# Substitutions in a minibinder against a DUF6979 protein

The target is a DUF6979 family protein from Pectobacteriaceae.

Target sequence: MSSAKESVYGSIAIDAVKICHKEGIKPDEAWERVVAGKGKCCPRTAFFGLCEDGWVKGIQDFNYFKKRSPNKCYAVFAAKLIMKSGGDGITPNALWKVVIEGFPGEAKEHNQQMSVVLALKEYGFLNKLP

Starting binder: EEEAFLEAEDEDDDGDAGRLRRILRKILYAILHIEFLLEILADAQEEEEEGDDPEKDEKEKREIRKAIVRQVEKVLELIERARRRLRSQ

The predicted pose of the binder on its target:
């Protein structure tokens, strides 16, 4: 019965978006406030990738995190995939296997990147900006 | 049962129709990967002038091109599987 929005980094992503909406601060500042400097890099980078590509409701698609990272690409691709296929019922690990299959590189471990994507989808925050 | 979990979406999977649907879904995923990898490659080519390590950037682009080729080959294989199943019906 567990869902992505109840995962550690899924809930962090949701809370960060709520802070952005309520206070108007940038998503990197909001994320840092929620994790207080102790969060993992992979889910944070996935979150920034979604924000930068305009996938988070109410958050502008500015370049918040300048460095490129595979985790940004994985997150944005995952968002595109679940929006086209409906996404309901897929677990973070199942989505991860589908996503990483076609990308180059050797990043095989899932560290809640898909939990962030799915949590935002489940909560209603995942939306491609025009 | 993780493999079965990934393919548990076919509610009416009672033979050839269900297998064809799974093949077509895999083709869709591969095409989405190709489209996205092409976008990444285009962005990488445009940004290489601002990079700090051109040999690392060129290796990255080479790996992206290889991944695209692999996905194209996967699409061709999946199409052939689908054709064989349709022909055998």
């Amino acid at each position: 019965m567990s869902s992505a929005k109840e995962s550690v980094y899924g809930s962090i992503a949701i809370d960060a978006v709520k802070i952005c909406h309520k206070e108007g601060i940038k998503p990197d500042e909001a994320w840092e406030r929620v994790v207080a400097g102790k969060g993992k890099c992979c889910p944070r980078t996935a979150f920034f990738g979604l924000c930068e590509d305009g996938w988070v409701k109410g958050i502008q698609d500015f370049n918040y995190f300048k460095k490129r990272s595979p985790n940004k690409c994985y997150a944005v691709f995952a968002a595109k995939l679940i929006m086209k296929s409906g996404g309901d019922g897929i677990t973070p690990n199942a989505l991860w296997k589908v996503v990483i299959e076609g990308f180059p590189g050797e990043a095989k471990e899932h560290n809640q990147q898909m939990s962030v994507v799915l949590a935002l989808k489940e909560y209603g925050f995942l939306n491609k900006l025009p | 049962e993780e493999e079965a979990f990934l393919e548990a979406e076919d509610e009416d999977d009672d033979g050839d129709a269900g297998r064809l649907r799974r093949i077509l879904r895999k083709i869709l995923y591969a095409i989405l990967h190709i489209e996205f990898l092409l976008e990444i490659l285009a962005d990488a080519q445009e940004e290489e002038e601002e990079g700090d390590d051109p040999e690392k950037d060129e290796k990255e682009k080479r790996e992206i091109r290889k991944a695209i080729v692999r996905q194209v080959e996967k699409v061709l294989e999946l199409i052939e599987r689908a054709r064989r199943r349709l022909r055998s019906q």

All structures and effects on binding here are computed, not measured, and reflect how a model judges the interface.

## 1. F36->Y

In the binder's first helix, F36 lies against target C73, V76, F77, K80 and F103. What does F36->Y do to the starting design?

Prediction: The substitution is expected to enhance affinity, and this variant becomes the reference for further substitutions. Tyrosine keeps the same partners, while binder E63 gains contact with target P104. The contacts do not reveal what the hydroxyl adds.

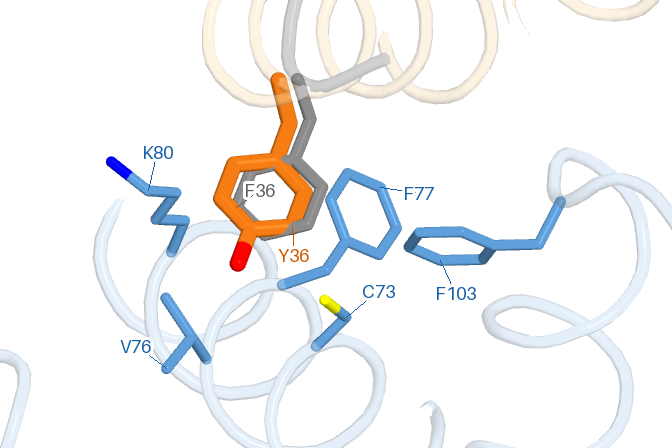
F36->Y, with the old side chain gray, the new one orange, and target C73, V76, F77, K80 and F103 blue. The close-ups each come from a single predicted structure, whose polar contacts are dashed; the description keeps to bonds found in a majority of the models.

## 2. A67->S

Binder A67, in the second helix, rests on target P104. How does A67->S fare?

Prediction: Predicted affinity is essentially unchanged, so the reference stays. Serine only grazes target G102, F103 and P104, apparently small enough to be tolerated.

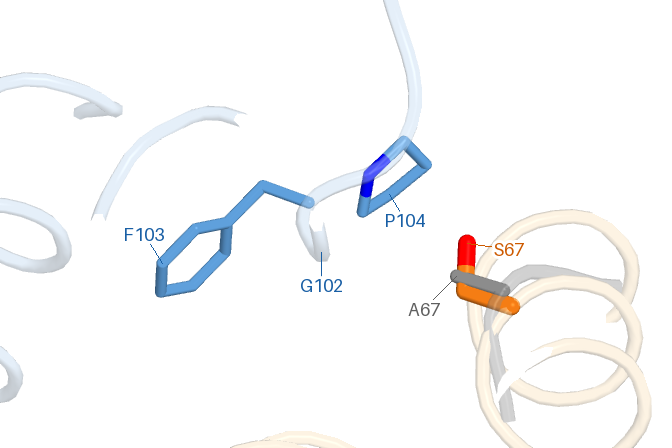
A67->S beside target G102, F103 and P104.

## 3. Y29->A, Y36->F, E63->M

Binder Y29 contacts target L81 and V98, Y36 covers the patch around target F77, and E63 meets target P104. What follows from Y29->A, Y36->F and E63->M?

Prediction: The variant is predicted to bind more weakly and is dropped. F36 and M63 retain those partners, but A29 hardly reaches the target and the binder shifts. Lost nonpolar bulk at 29 and the return to phenylalanine may both contribute.

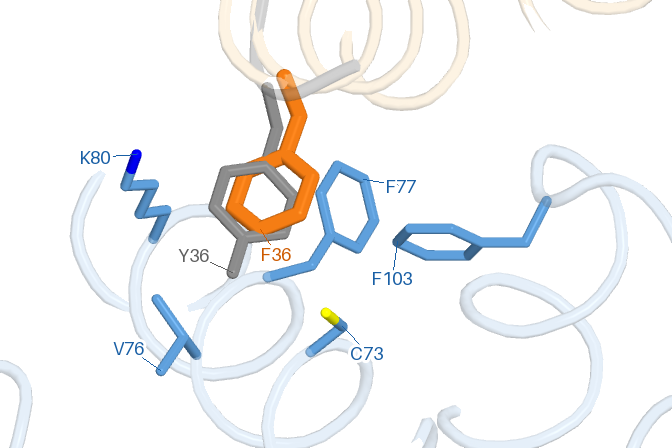
Y36->F among target C73, V76, F77, K80 and F103.

## 4. E1->N, I40->L

The binder's terminal E1 has no stable partner, while first-helix I40 touches target C73. Do E1->N and I40->L matter?

Prediction: The pair is computed to be favorable and joins the reference. N1 stays free, L40 still touches C73, and binder L37 loses contact with target F103. Leucine may suit the helix better, though neither substitution is tested alone.

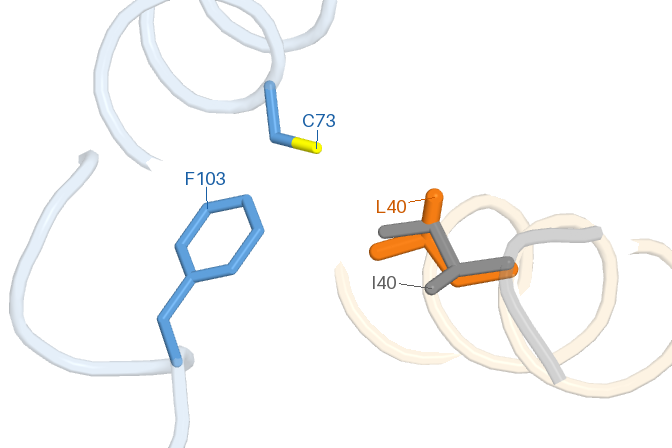
I40->L near target C73 and F103.

## 5. E2->L, L28->G

Binder loop residue E2 makes no lasting contact, and first-helix L28 sits against target S85. What comes of E2->L with L28->G?

Prediction: Predicted affinity is much lower, and the reference stands. Neither new residue holds the target. Glycine removes the S85 contact and plausibly destabilizes the helix.

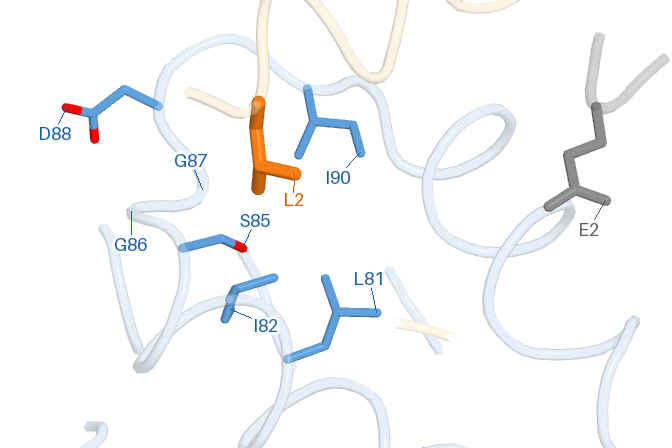
E2->L, with the old binder overlaid on the new pose, near target L81, S85 and I90.

## 6. L40->D, E63->W

Binder L40 and E63 contact target C73 and P104, respectively. How do L40->D and E63->W affect binding?

Prediction: They are expected to reduce affinity sharply and are discarded. The binder cannot be placed reliably. A charge at a nonpolar contact could be responsible, as could tryptophan's bulk.

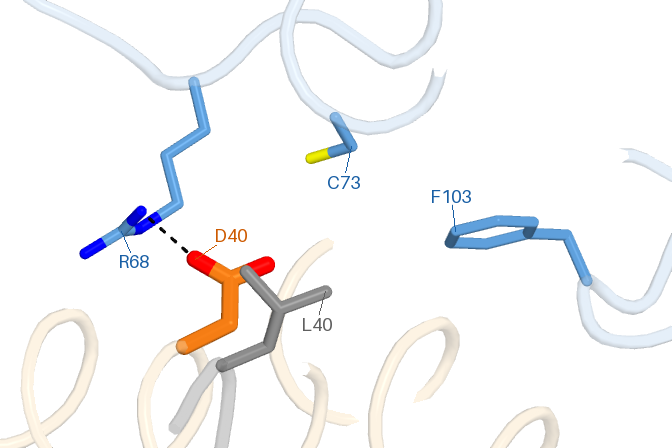
L40->D with target R68, C73 and F103.

## 7. E35->L, L40->V

In the binder's first helix, E35 forms a salt bridge with target K84, and L40 meets target C73. What about E35->L with L40->V?

Prediction: This combination is computed to be strongly unfavorable and is not kept. Its binding position is uncertain. Leucine cannot form the salt bridge, and the shorter valine may fall short of C73.

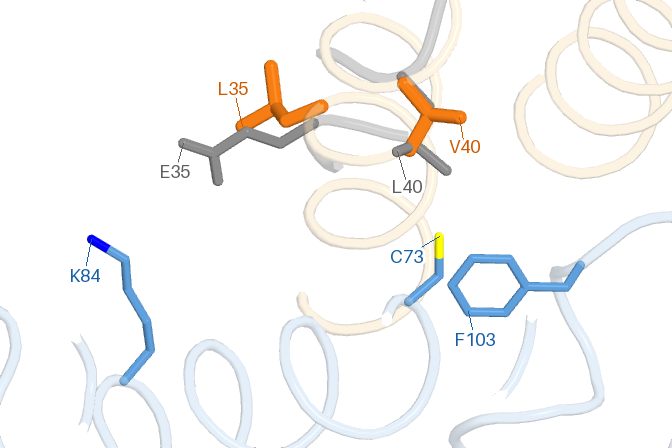
L40->V and E35->L with target C73, K84 and F103.

## 8. L32->F

Binder L32 nestles against target F77, L81 and K84 from the first helix. What is the effect of L32->F?

Prediction: The substitution is expected to hurt, so leucine stays. Phenylalanine touches the same residues, leaving the result unexplained by contacts; its rigid ring may fit less comfortably.

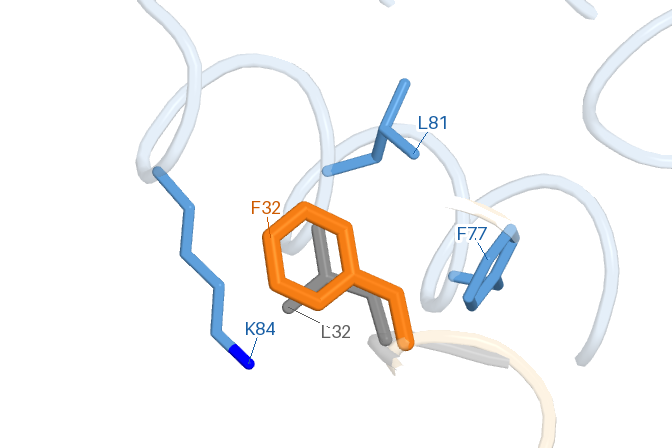
L32->F against target F77, L81 and K84.

## 9. E35->D, K74->H

Binder E35 and second-helix K74 form salt bridges with target K84 and E101, respectively. How do E35->D and K74->H compare?

Prediction: The variant is predicted to bind far more weakly and is set aside. Both bridges vanish, with H74 just brushing E101, although binder L37 regains target F103. Aspartate is probably too short, and histidine is both shorter than lysine and mostly uncharged.

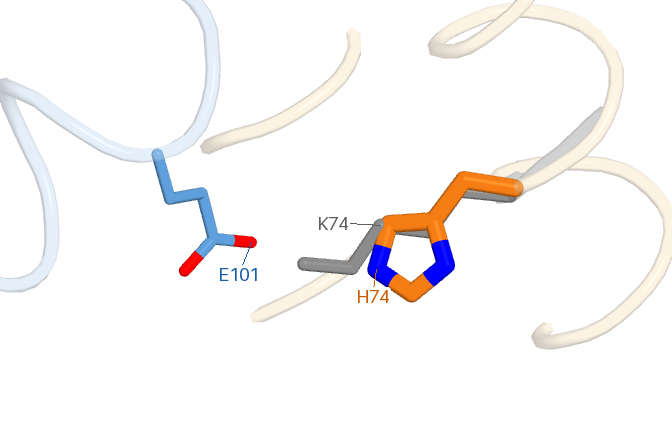
K74->H opposite target E101.

## 10. E39->S, L40->I

Binder E39 pairs with the charge of target K80, while neighboring L40 contacts target C73. What happens with E39->S and L40->I?

Prediction: Predicted affinity is far lower, and neither is retained. S39 loses the salt bridge and I40 only skims target C73 and F103. These losses seem to outweigh a restored contact between binder L37 and target F103.

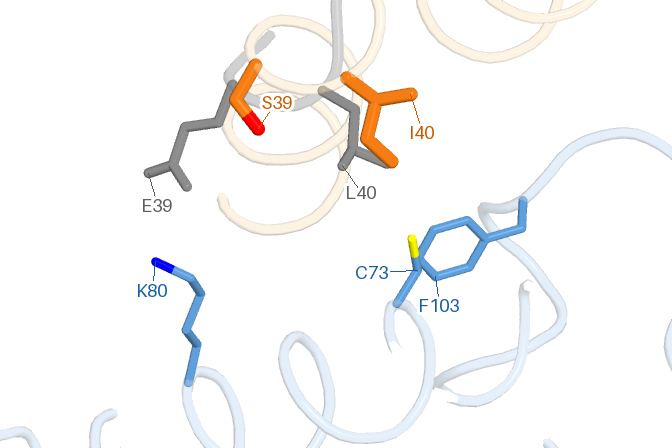
L40->I and E39->S with target C73, K80 and F103.

## 11. H33->A, A67->M, Q71->K

Binder H33 touches target F77, V99, G102 and F103, hydrogen bonding to the V99 and G102 backbones. On the second helix, A67 meets target P104 and Q71 grazes target E101 and G102. What do H33->A, A67->M and Q71->K do?

Prediction: They are expected to hurt greatly, leaving the reference in place. No dependable arrangement emerges. Losing histidine's ring and hydrogen bonds is a plausible cause, but the other substitutions may share the blame.

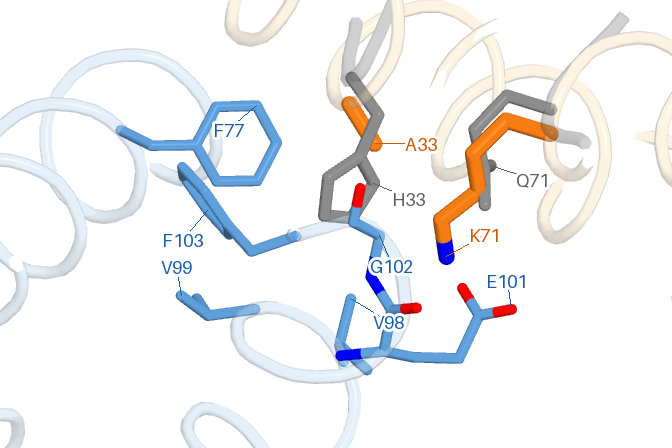
H33->A and Q71->K, overlaid on the earlier pose, near target F77, V99, E101, G102 and F103.

## 12. Y29->S

First-helix Y29 of the binder leans on target L81 and V98. How does Y29->S fare?

Prediction: Serine is computed to be highly unfavorable and is rejected. The binder's placement becomes uncertain, suggesting that a small polar residue cannot cover this hydrophobic patch.

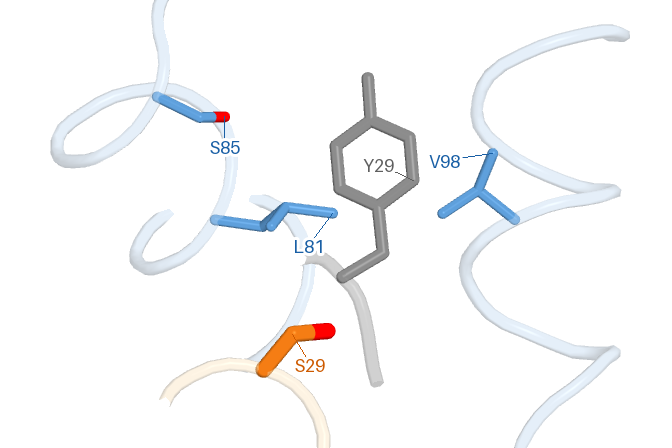
Y29->S near target L81, S85 and V98.

## 13. Y29->I, D43->E

Binder Y29 contacts target L81 and V98, and D43, further along the helix, forms a salt bridge with target R68. What results from Y29->I and D43->E?

Prediction: This variant is predicted to bind more tightly and becomes the reference. I29 keeps only V98, while E43 retains the bridge and also lies against R68. Isoleucine may supply enough nonpolar surface and glutamate extra reach, but their shares are unresolved.

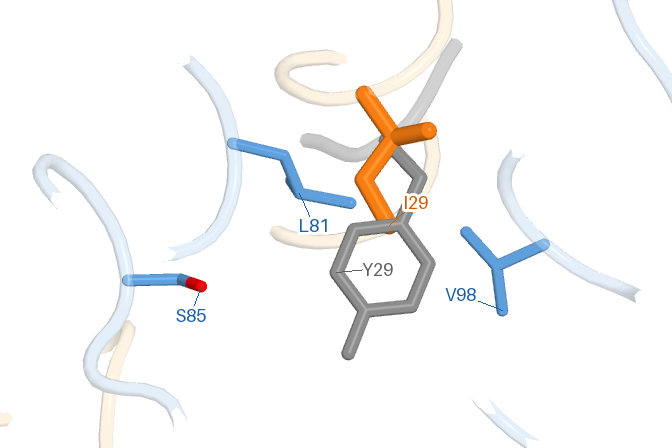
Y29->I near target L81, S85 and V98.

## 14. I29->V, E60->N

Binder I29 touches target V98, and second-helix E60 has no consistent partner. Do I29->V and E60->N change anything?

Prediction: The pair is computed to be roughly neutral and is not adopted. V29 still reaches V98 and N60 stays unengaged, so a smaller hydrophobic residue seems adequate at 29.

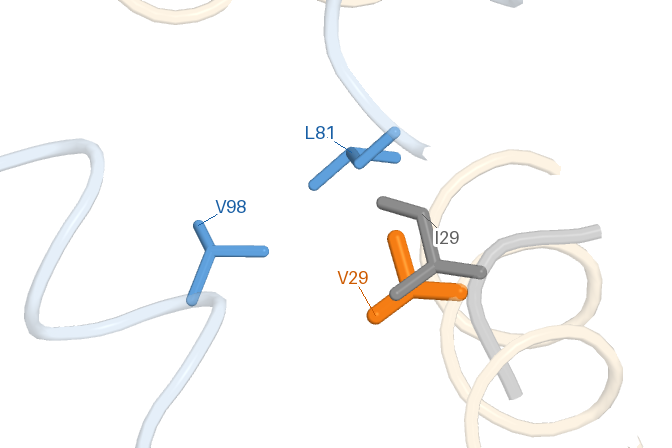
I29->V beside target L81 and V98.

## 15. A4->F, F5->N, Q71->N

In the binder's loop, A4 is unengaged and F5 brushes target S85; helical Q71 skims target E101 and G102. What follows from A4->F, F5->N and Q71->N?

Prediction: Predicted affinity is higher, and all three enter the reference. Neither loop residue holds the target, but N71 hydrogen bonds to the G102 backbone. That bond is a possible explanation, though no variant isolates it.

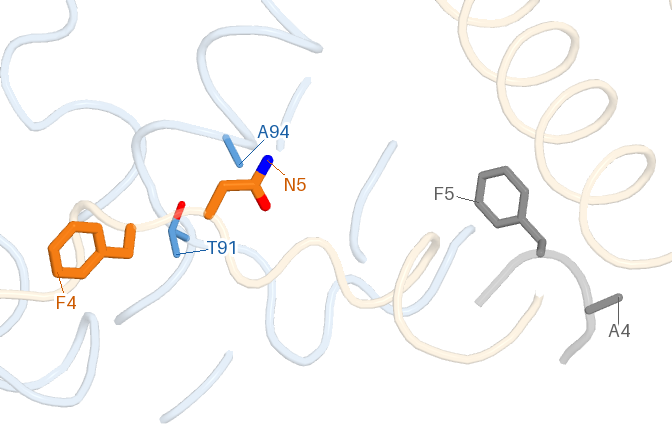
A4->F and F5->N, with the old binder overlaid on the new pose, near target T91 and A94.

## 16. A8->Q, I27->T

Neither binder A8, in the loop, nor I27, in the first helix, keeps contact with the target. What do A8->Q and I27->T bring?

Prediction: They are expected to make little difference, and the reference stands. Both positions remain outside the interface, which probably explains this.

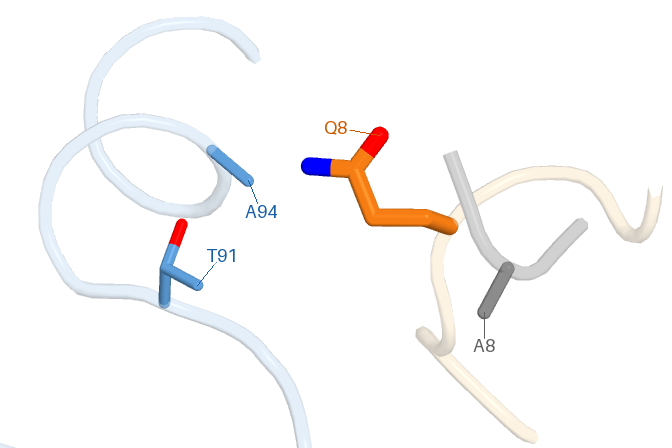
A8->Q, with the old binder overlaid on the new pose, near target T91 and A94.

## 17. E2->L

Binder loop residue E2 lacks a regular partner. What does E2->L do alone?

Prediction: Predicted affinity is about the same, so E2 stays. L2 grazes target K84, binder L6 gains target L81 and S85, and binder E39 bridges to target K80, all without evident benefit. This points to L28->G as the likely liability in variant 5.

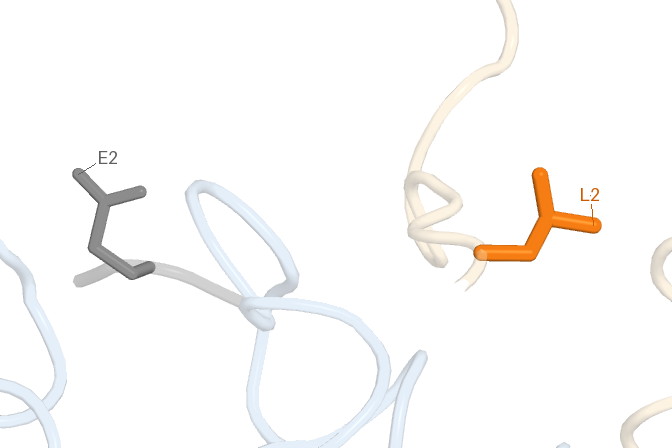
E2->L, with the old binder overlaid on the new pose and no target residue close enough to draw.

## 18. E47->S, A67->P

Binder E47, in the first helix, forms a salt bridge with target R68, and A67 rests on target P104. How do E47->S and A67->P fare?

Prediction: They are expected to reduce affinity and are dropped. P67 keeps P104, but the bridge disappears, as does binder R70's hydrogen bond to the target F103 backbone, perhaps because proline distorts the helix. New contacts from binder L6 to target L81 and S85, and from binder E7 to target I90, apparently do not compensate.

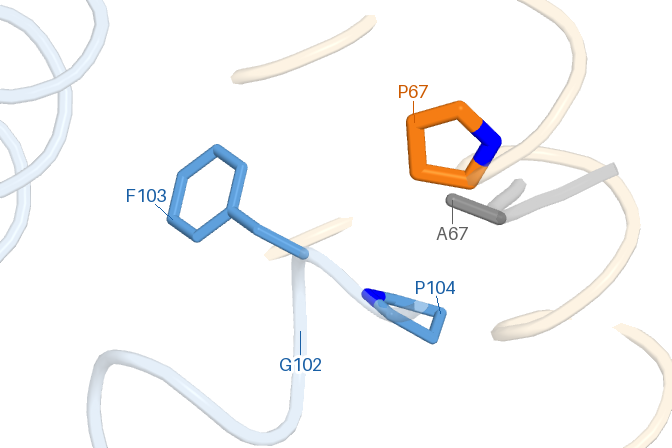
A67->P beside target G102, F103 and P104.

## The final design and what this target favors

Variant 15 is the best overall and is predicted to bind far more tightly than the start, with a confidently modelled interface. It carries E1->N, A4->F, F5->N, Y29->I, F36->Y, I40->L, D43->E and Q71->N.

Final binder: NEEFNLEAEDEDDDGDAGRLRRILRKILIAILHIEYLLELLAEAQEEEEEGDDPEKDEKEKREIRKAIVRNVEKVLELIERARRRLRSQ

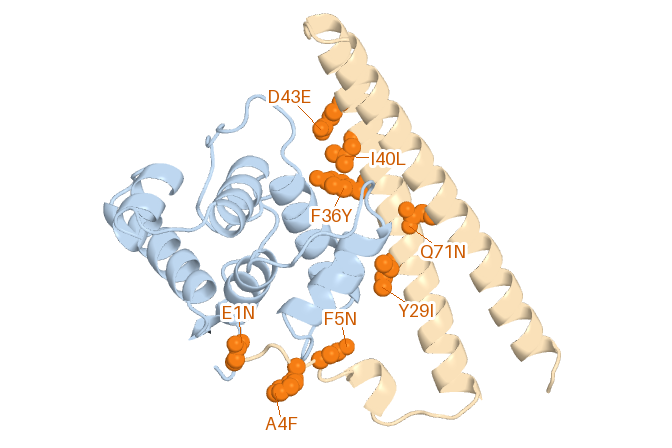
The final complex, with the target pale blue, the binder pale orange and side chains that differ from the start as orange spheres.

The predictions favor a largely hydrophobic face on the binder's first helix: isoleucine or valine at 29 against target V98, leucine at 32 against target F77, tyrosine at 36 across the patch around target F77 and F103, and leucines at 37 and 40 against target F103 and C73. A small residue at 67 suits target P104.

Polar contacts surround this face. Binder H33, R70 and N71 hydrogen bond to the target backbone at V99, F103 and G102, respectively. Binder E43, E47 and E60 pair with target R68, and binder K74 with target E101.

The predictions disfavor serine at binder position 29 and phenylalanine at 32. Less directly, combined substitutions argue against glycine or proline within the helices, a charge at 40, removing H33 and shortening salt-bridging side chains. That caution extends to binder E35 and E39, although their bridges are absent from the final model.